Mutating a nanobody against a phage tail assembly chaperone

The target is a phage tail assembly chaperone from Pseudomonadota: MNYKSLLKPNSAPTEIPALGQKVFVRRLSSTELDDYLKAIDRETDNDKLNVLGIELFLGALVNEDGSKPKKTDLPTVAELLAVHAPGDLKEAVMDVQRNSYGTLETARKN

The starting nanobody, numbered sequentially along its chain, is: DVQLQESGGGLVQAGGSLRLSCAASGSINSLFAMGWWRQAPGKEREFVARIMGGGRTTLADSVKGRFTISIDSAENTLALQMNRLKPEDTAVYYCFAFNFNKYWGQGTQVTVSS

Computed backbone of the complex, before any changes:
């Protein structure tokens, strides 16, 4: 058995509603979470915190078959900020976080 | 949105234990992470411990094996059990929470005497 096969992307994407449509998301890797948390820990500017969250959301998007979207098929952070309310962006980012890591309610059992 | 209130700080002798608590107003279901940071006099605030959704915990190297972080979502409280305390653990300890925004408590003083 070649256990390097464990490096293949995770299983089928999860379909979630986000920003007025249905999107497909993958589970973020442990390294991606750690990098995000390090960036948040250093950052005090709310606008930059918002950008970091939206980048996390965009990085989680996949095609229905689980493949990576083309860069030209993704909106930019600036484009999303221009058209969506902050609360809607917050919900989208939180849904990606929840899909990858669950909520603190589930943490109470560890 | 979320307000945090720490308790349980105080004076303790080296080698002793303290348990800090942080009460959150609102539902912690919306939080991605909660944790503890500390700030000693003349130093920058430093990371101590964090618990994530799904139960994953991370501790700073300086406290691994001595501190334990836990959460009770039914009571909206976060706890930090601090054992084998050292004078270098003396600091103001701040409760921290995160979802899309950052939230901080007001801090509770922990003083470890030799």
């Amino acid at each position: 058995m070649n256990y390097k096969s464990l490096l293949k992307p995770n299983s089928a994407p999860t379909e979630i509603p986000a920003l007025g449509q249905k999107v497909f998301v993958r589970r973020l890797s442990s390294t991606e979470l750690d990098d995000y948390l390090k960036a948040i820990d250093r950052e005090t500017d709310n606008d930059k915190l918002n950008v970091l969250g939206i980048e996390l959301f965009l990085g989680a998007l996949v095609n229905e078959d689980g493949s990576k979207p083309k860069k030209t098929d993704l909106p930019t952070v600036a484009e999303l900020l221009a058209v969506h309310a902050p609360g809607d962006l917050k919900e989208a980012v939180m849904d990606v976080q929840r899909n990858s890591y669950g909520t603190l309610e589930t943490a109470r059992k560890n | 949105d979320v307000q945090l209130q720490e308790s349980g700080g105080g004076l303790v002798q080296a080698g002793g234990s303290l348990r800090l608590s942080c009460a959150a107003s609102g539902s912690i279901n919306s939080l991605f992470a909660m944790g503890w940071w500390r700030q000693a006099p003349g130093k920058e605030r430093e990371f101590v411990a964090r618990i994530m959704g799904g139960g994953r915990t991370t501790l700073a190297d300086s406290v691994k094996g001595r501190f334990t972080i836990s959460i009770d979502s039914a009571e909206n409280t976060l706890a930090l059990q601090m054992n084998r305390l050292k004078p270098e653990d003396t600091a103001v300890y701040y409760c921290f929470a995160f979802n899309f925004n950052k939230y901080w408590g007001q801090g509770t003083q922990v003083t470890v005497s030799s």

All structures and outcomes here are computed predictions, not measurements.

Problem: F100 in the binder's CDR3 rests against target N50, K90 and V93. What happens when F100V shrinks it?

Solution: The design scores above the start and becomes the current lead. V100 keeps target K90 and V93 but lets go of N50, and binder R56 loses its salt bridge to target D34. A compact hydrophobic side chain may fit more comfortably here.

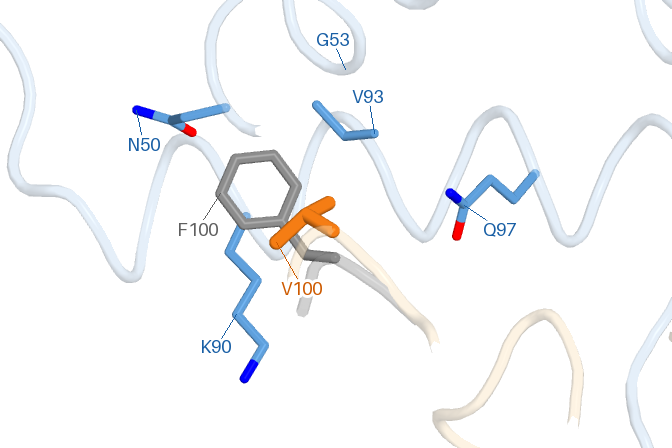
F100V near target N50, K90 and V93, with the old side chain gray, the new one orange and target residues blue. Throughout, dashed lines are the polar contacts of just the one model drawn; the discussion ignores those that don't recur across predictions.

Problem: I51 in CDR2 touches target A107. Does moving its branch point with I51L matter?

Solution: The design scores about level with the current lead, so I51 stays. Leucine trades A107 for a faint touch on target L104, which binder I28 also reaches. These shifts may cancel out.

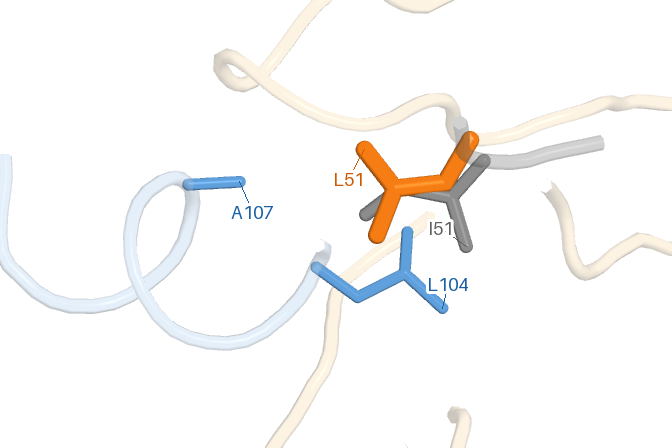
I51L beside target L104 and A107.

Problem: L31 in CDR1 only grazes target L104. How does L31I fare?

Solution: It scores below the current lead and is dropped. I31 meets L104 more fully and polar contacts appear elsewhere, but binder F32 loses target Y36, and binder G54 loses a backbone hydrogen bond to target T103. Branching nearer the backbone may disturb the surrounding loops.

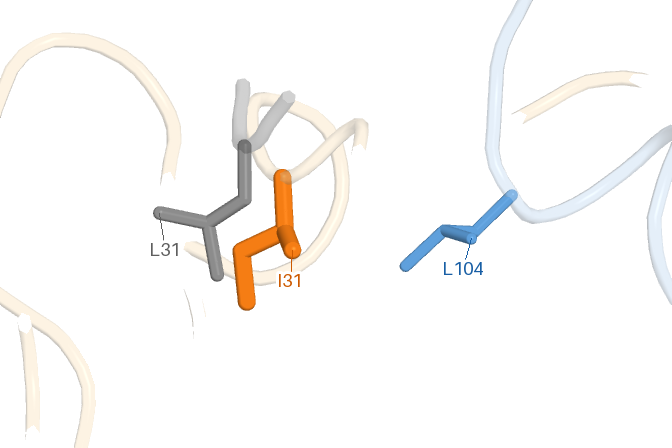
L31I next to target L104.

Problem: N99 in CDR3 lies against target M94, and its backbone hydrogen-bonds to target Q97. What does a negative charge, N99D, do?

Solution: Scoring above the current lead, this design takes its place. D99 keeps both contacts and adds a salt bridge to target K90. Aspartate is nearly the same shape as asparagine, so the gain probably comes from pairing charges without upsetting the fit.

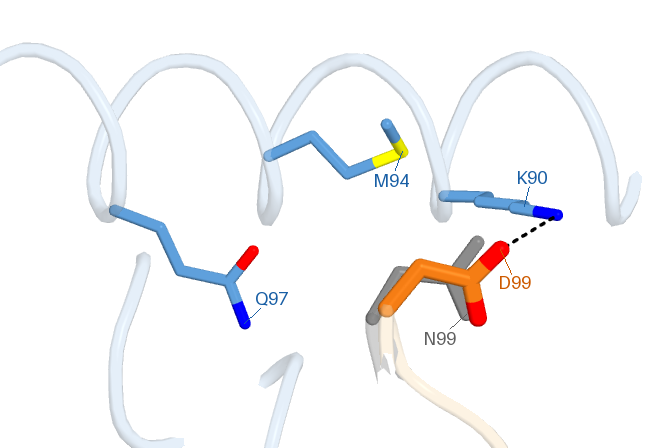
N99D with target K90, M94 and Q97.

Problem: R50 in CDR2 forms a salt bridge with D41 on a target helix. What if R50Y puts an aromatic ring there?

Solution: The result scores below the current lead, and R50 remains. Tyrosine merely brushes target L37, and the missing charge pair is the likely cost.

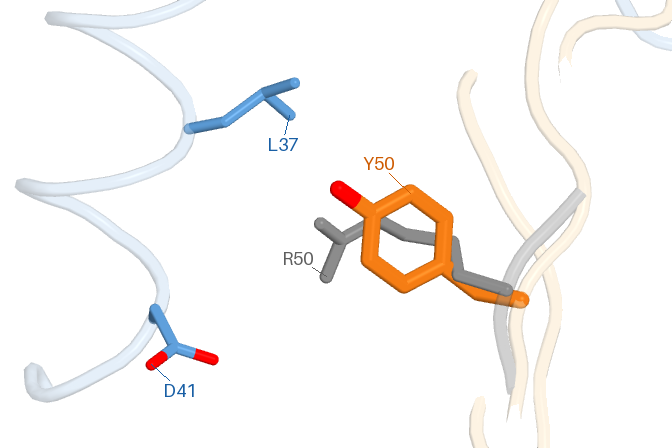
R50Y near target L37 and D41.

Problem: N29 in CDR1 touches target E105 and hydrogen-bonds to target R108 and, through its backbone, T103. How does the shorter N29S compare?

Solution: The two score about alike, and the mutation is not kept. Serine retains only the E105 contact, which suggests that those hydrogen bonds add little, perhaps because water can replace them.

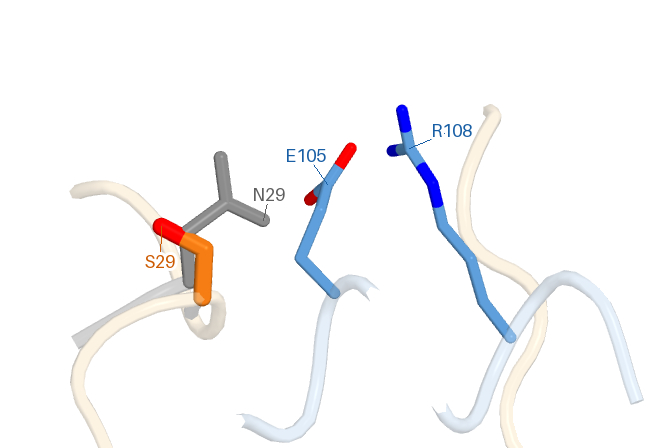
N29S beside target E105 and R108.

Problem: G54 in CDR2 skims target Y101, T103 and A107. What comes of giving it a large side chain with G54Y?

Solution: This design scores above the current lead and replaces it. Y54 lies against target Y101, G102 and T106, and its backbone hydrogen-bonds to T106. Binder I28, N29 and I51 also gain contacts along this stretch. The ring plausibly covers surface that glycine leaves bare.

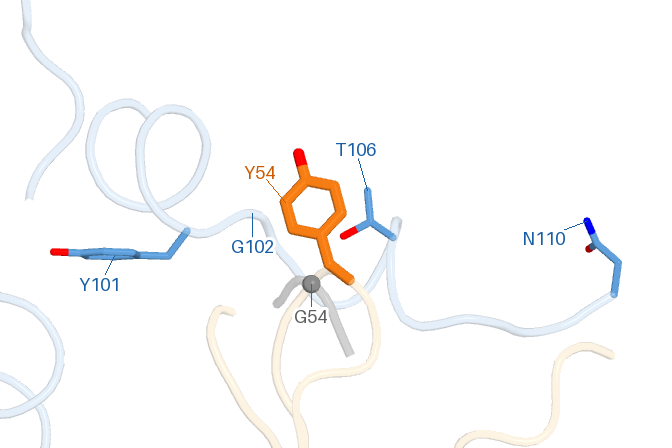
G54Y with target Y101, G102 and T106.

Problem: The neighbouring binder G53 lightly touches target Y101 through L104, plus T106 and A107. What does G53Y do?

Solution: It scores below the current lead, so glycine stays. Y53 contacts target T103 and L104 and the framework gains contacts, but binder I51 loses target A107 and binder M52 loses target L33. Bulk here may push CDR2 out of position.

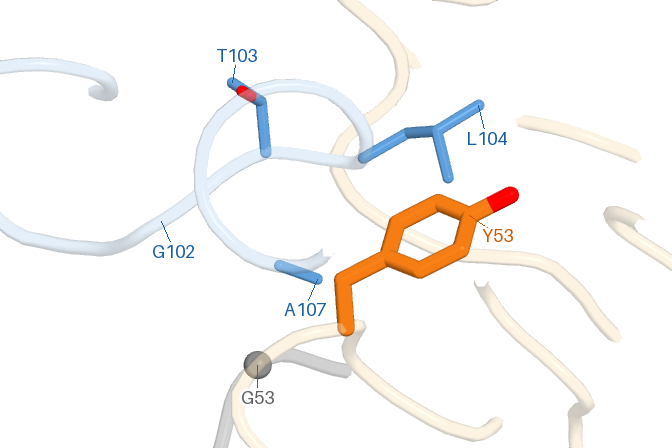
G53Y near target G102, T103, L104 and A107, with the old binder laid onto the new pose.

Problem: M34 in CDR1 leans on target L104. How does a shorter, branched residue, M34V, perform?

Solution: The mutant scores below the current lead and is set aside. Valine still reaches L104, but binder I28 no longer does, and binder N29 exchanges its hydrogen bonds to target T103 and R108 for a backbone bond to L104. Methionine may help support the shape of CDR1.

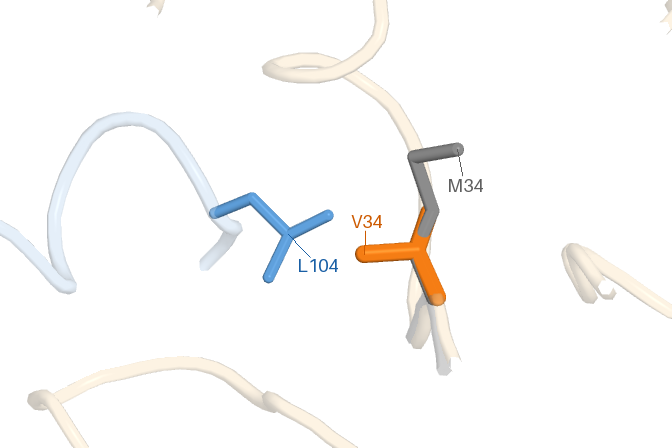
M34V beside target L104.

Problem: I28 in CDR1 also meets target L104. Does trimming one carbon with I28V make a difference?

Solution: It does, scoring below the current lead, which keeps I28. Valine has no stable contact with the target, and binder N29, I51 and Y54 lose contacts while the framework gains some. Isoleucine's extra reach probably helps seat this end of the target.

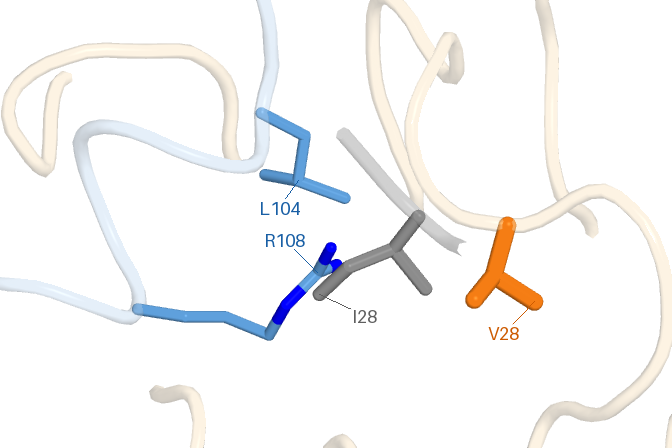
I28V near target L104 and R108.

Problem: Binder G53 sits close along the target stretch from Y101 to A107. What about a flexible, charged side chain, G53R?

Solution: This scores below the current lead and is discarded. R53 touches target Y101 and G102 and hydrogen-bonds to the Y101 backbone, yet binder I28, I51 and M52 lose contacts. Tyrosine and arginine cause similar shifts, suggesting little room for a large residue.

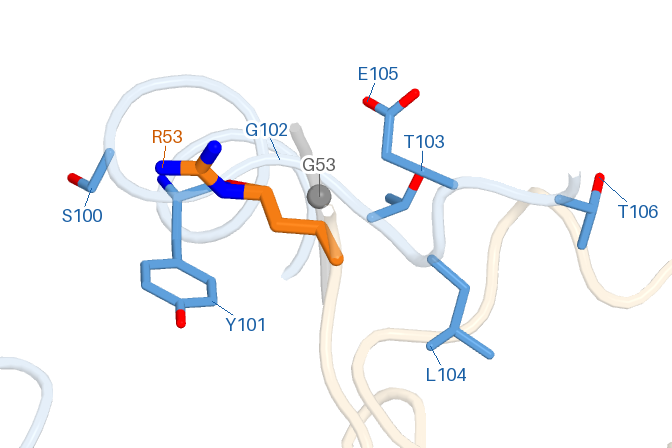
G53R along target S100 through T106.

Problem: In the current lead, binder R50 touches target L37 as well as pairing with D41. What follows from the small, neutral R50N?

Solution: The design scores far below the current lead, and arginine is retained. The asparagine makes no lasting target contact. Both replacements tried here remove the salt bridge, pointing to a need for positive charge with enough reach.

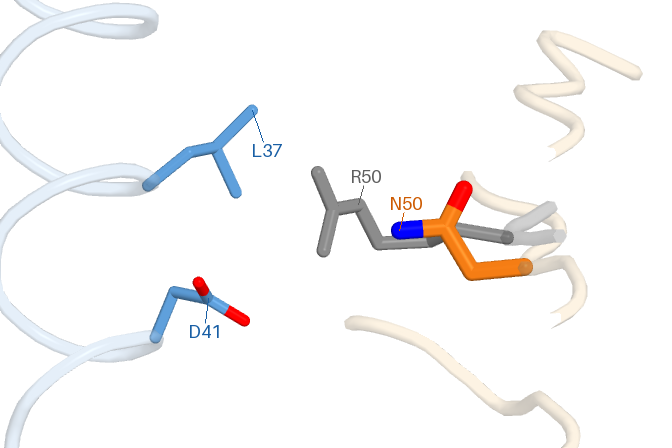
R50N with target L37 and D41.

Problem: M52 in CDR2 spans target L33 and L37. How does M52L do on this hydrophobic patch?

Solution: It roughly ties with the current lead, which stays unchanged. Leucine holds L37 but not L33, and binder I28 slips off target L104. Covering L37 may be enough at this position.

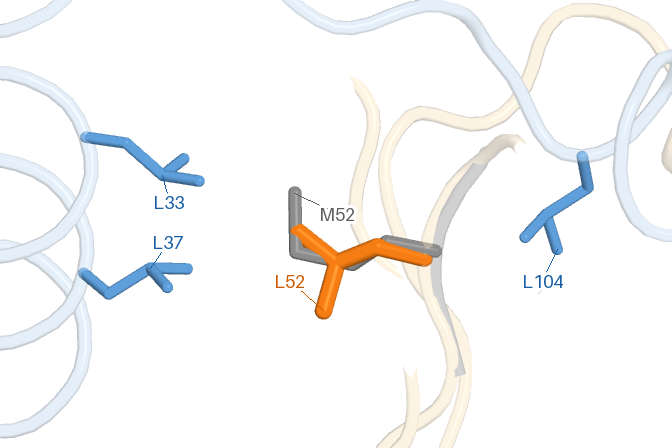
M52L with target L33, L37 and L104.

Problem: Binder Y54 contacts target Y101, G102 and T106. What does a small polar residue, Y54T, do there?

Solution: Threonine scores below the current lead, so tyrosine carries on. T54 only grazes Y101, and the hydrogen bonds to T106 disappear. With glycine and threonine both trailing tyrosine, the ring's broad surface seems to matter.

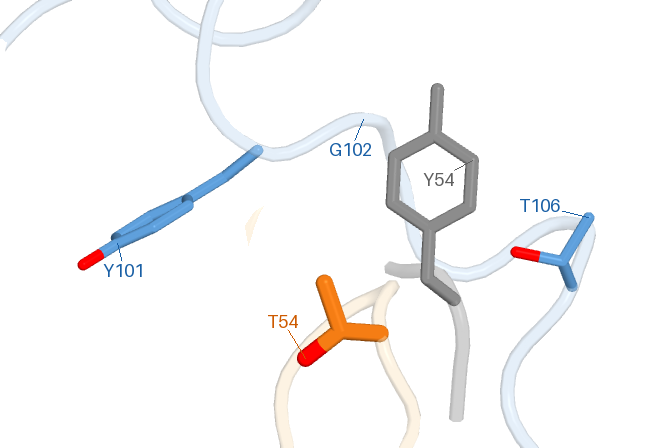
Y54T near target Y101, G102 and T106.

Problem: N101 in CDR3 makes a glancing contact with target N46. What does the longer N101R change?

Solution: The score is essentially unchanged, and the mutation is left out. Arginine settles against N46, while other contacts come and go across the interface, apparently with no net benefit.

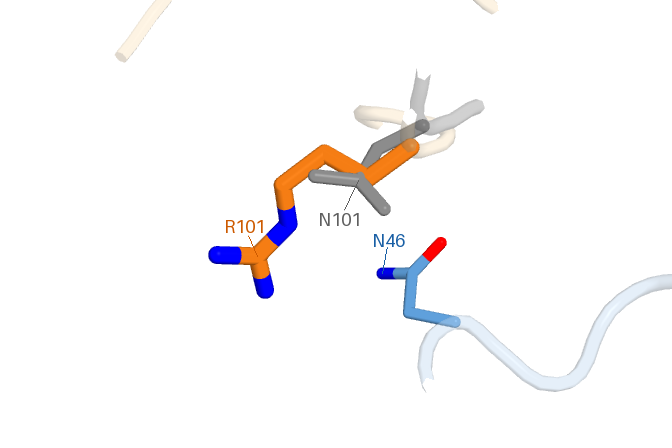
N101R beside target N46.

Problem: F32 in CDR1 sits among target L33, Y36, Q97 and Y101. How does the polar F32Q fare?

Solution: It scores far below the current lead and is rejected. Glutamine keeps Q97 and Y101 but loses L33 and Y36. The phenyl ring probably bridges these helices with a nonpolar surface that an amide cannot supply.

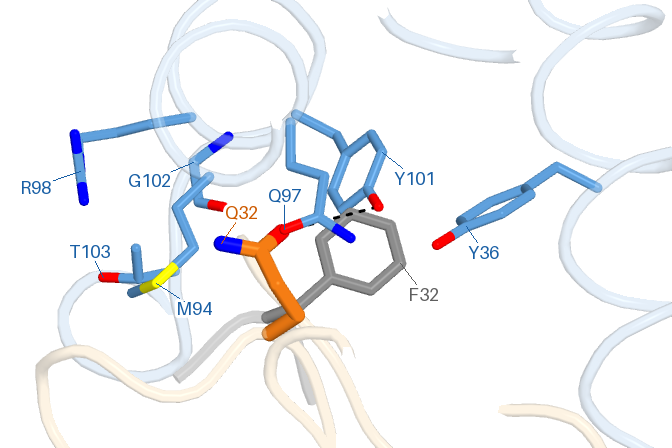
F32Q among target Y36, M94, Q97 and Y101.

Problem: F98 in CDR3 rests on target Y36 and I40. What is the effect of F98Q?

Solution: This design scores below the current lead, so F98 stays. Glutamine only brushes target I40 and L49. Contacts gained by binder F32, N101 and K102 apparently do not make up for the lost hydrophobic packing.

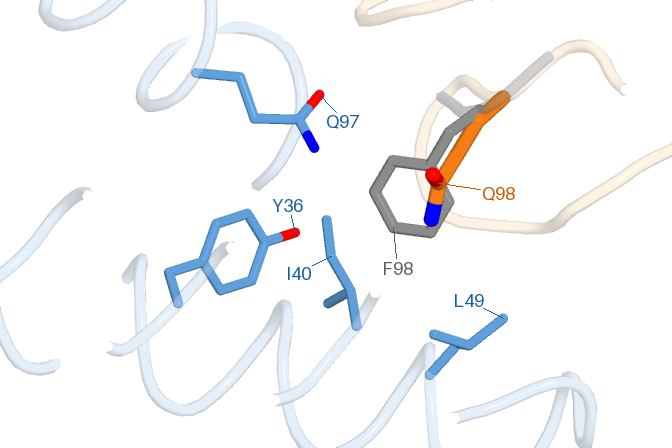
F98Q near target Y36, I40 and L49.

The best design overall is G54Y/N99D/F100V, which scores far above the start and has a confidently predicted interface: DVQLQESGGGLVQAGGSLRLSCAASGSINSLFAMGWWRQAPGKEREFVARIMGYGRTTLADSVKGRFTISIDSAENTLALQMNRLKPEDTAVYYCFAFDVNKYWGQGTQVTVSS

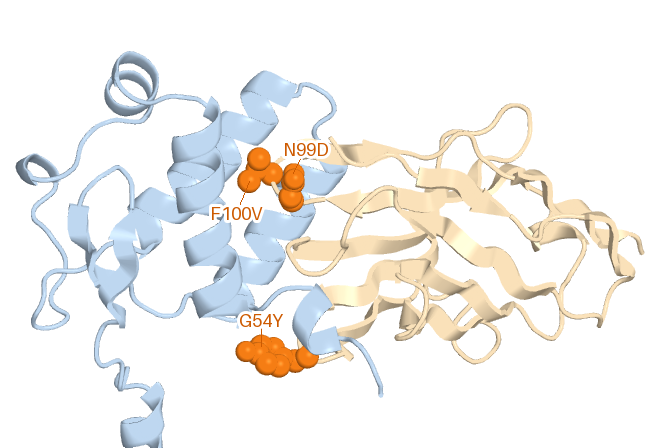
The final complex, with the target pale blue, the binder pale orange and the G54Y/N99D/F100V side chains as orange spheres.

Against this target, the predictions favor aromatic residues at three binder positions: F32 among target L33, Y36 and Y101, F98 on target Y36 and I40, and Y54 over target Y101, G102 and T106. They also favor complementary charges, with binder R50 facing target D41 and binder D99 facing target K90, alongside a compact valine at binder position 100. Around target L104, the preferred binder residues are the hydrophobic I28, L31 and M34, where even conservative swaps score lower.

The modelled interface tolerates the substitutions tried at binder positions 29, 51, 52 and 101, without gaining from them. It disfavors large side chains at binder G53, smaller polar replacements for the three aromatics, and loss of the long, positively charged side chain at binder position 50.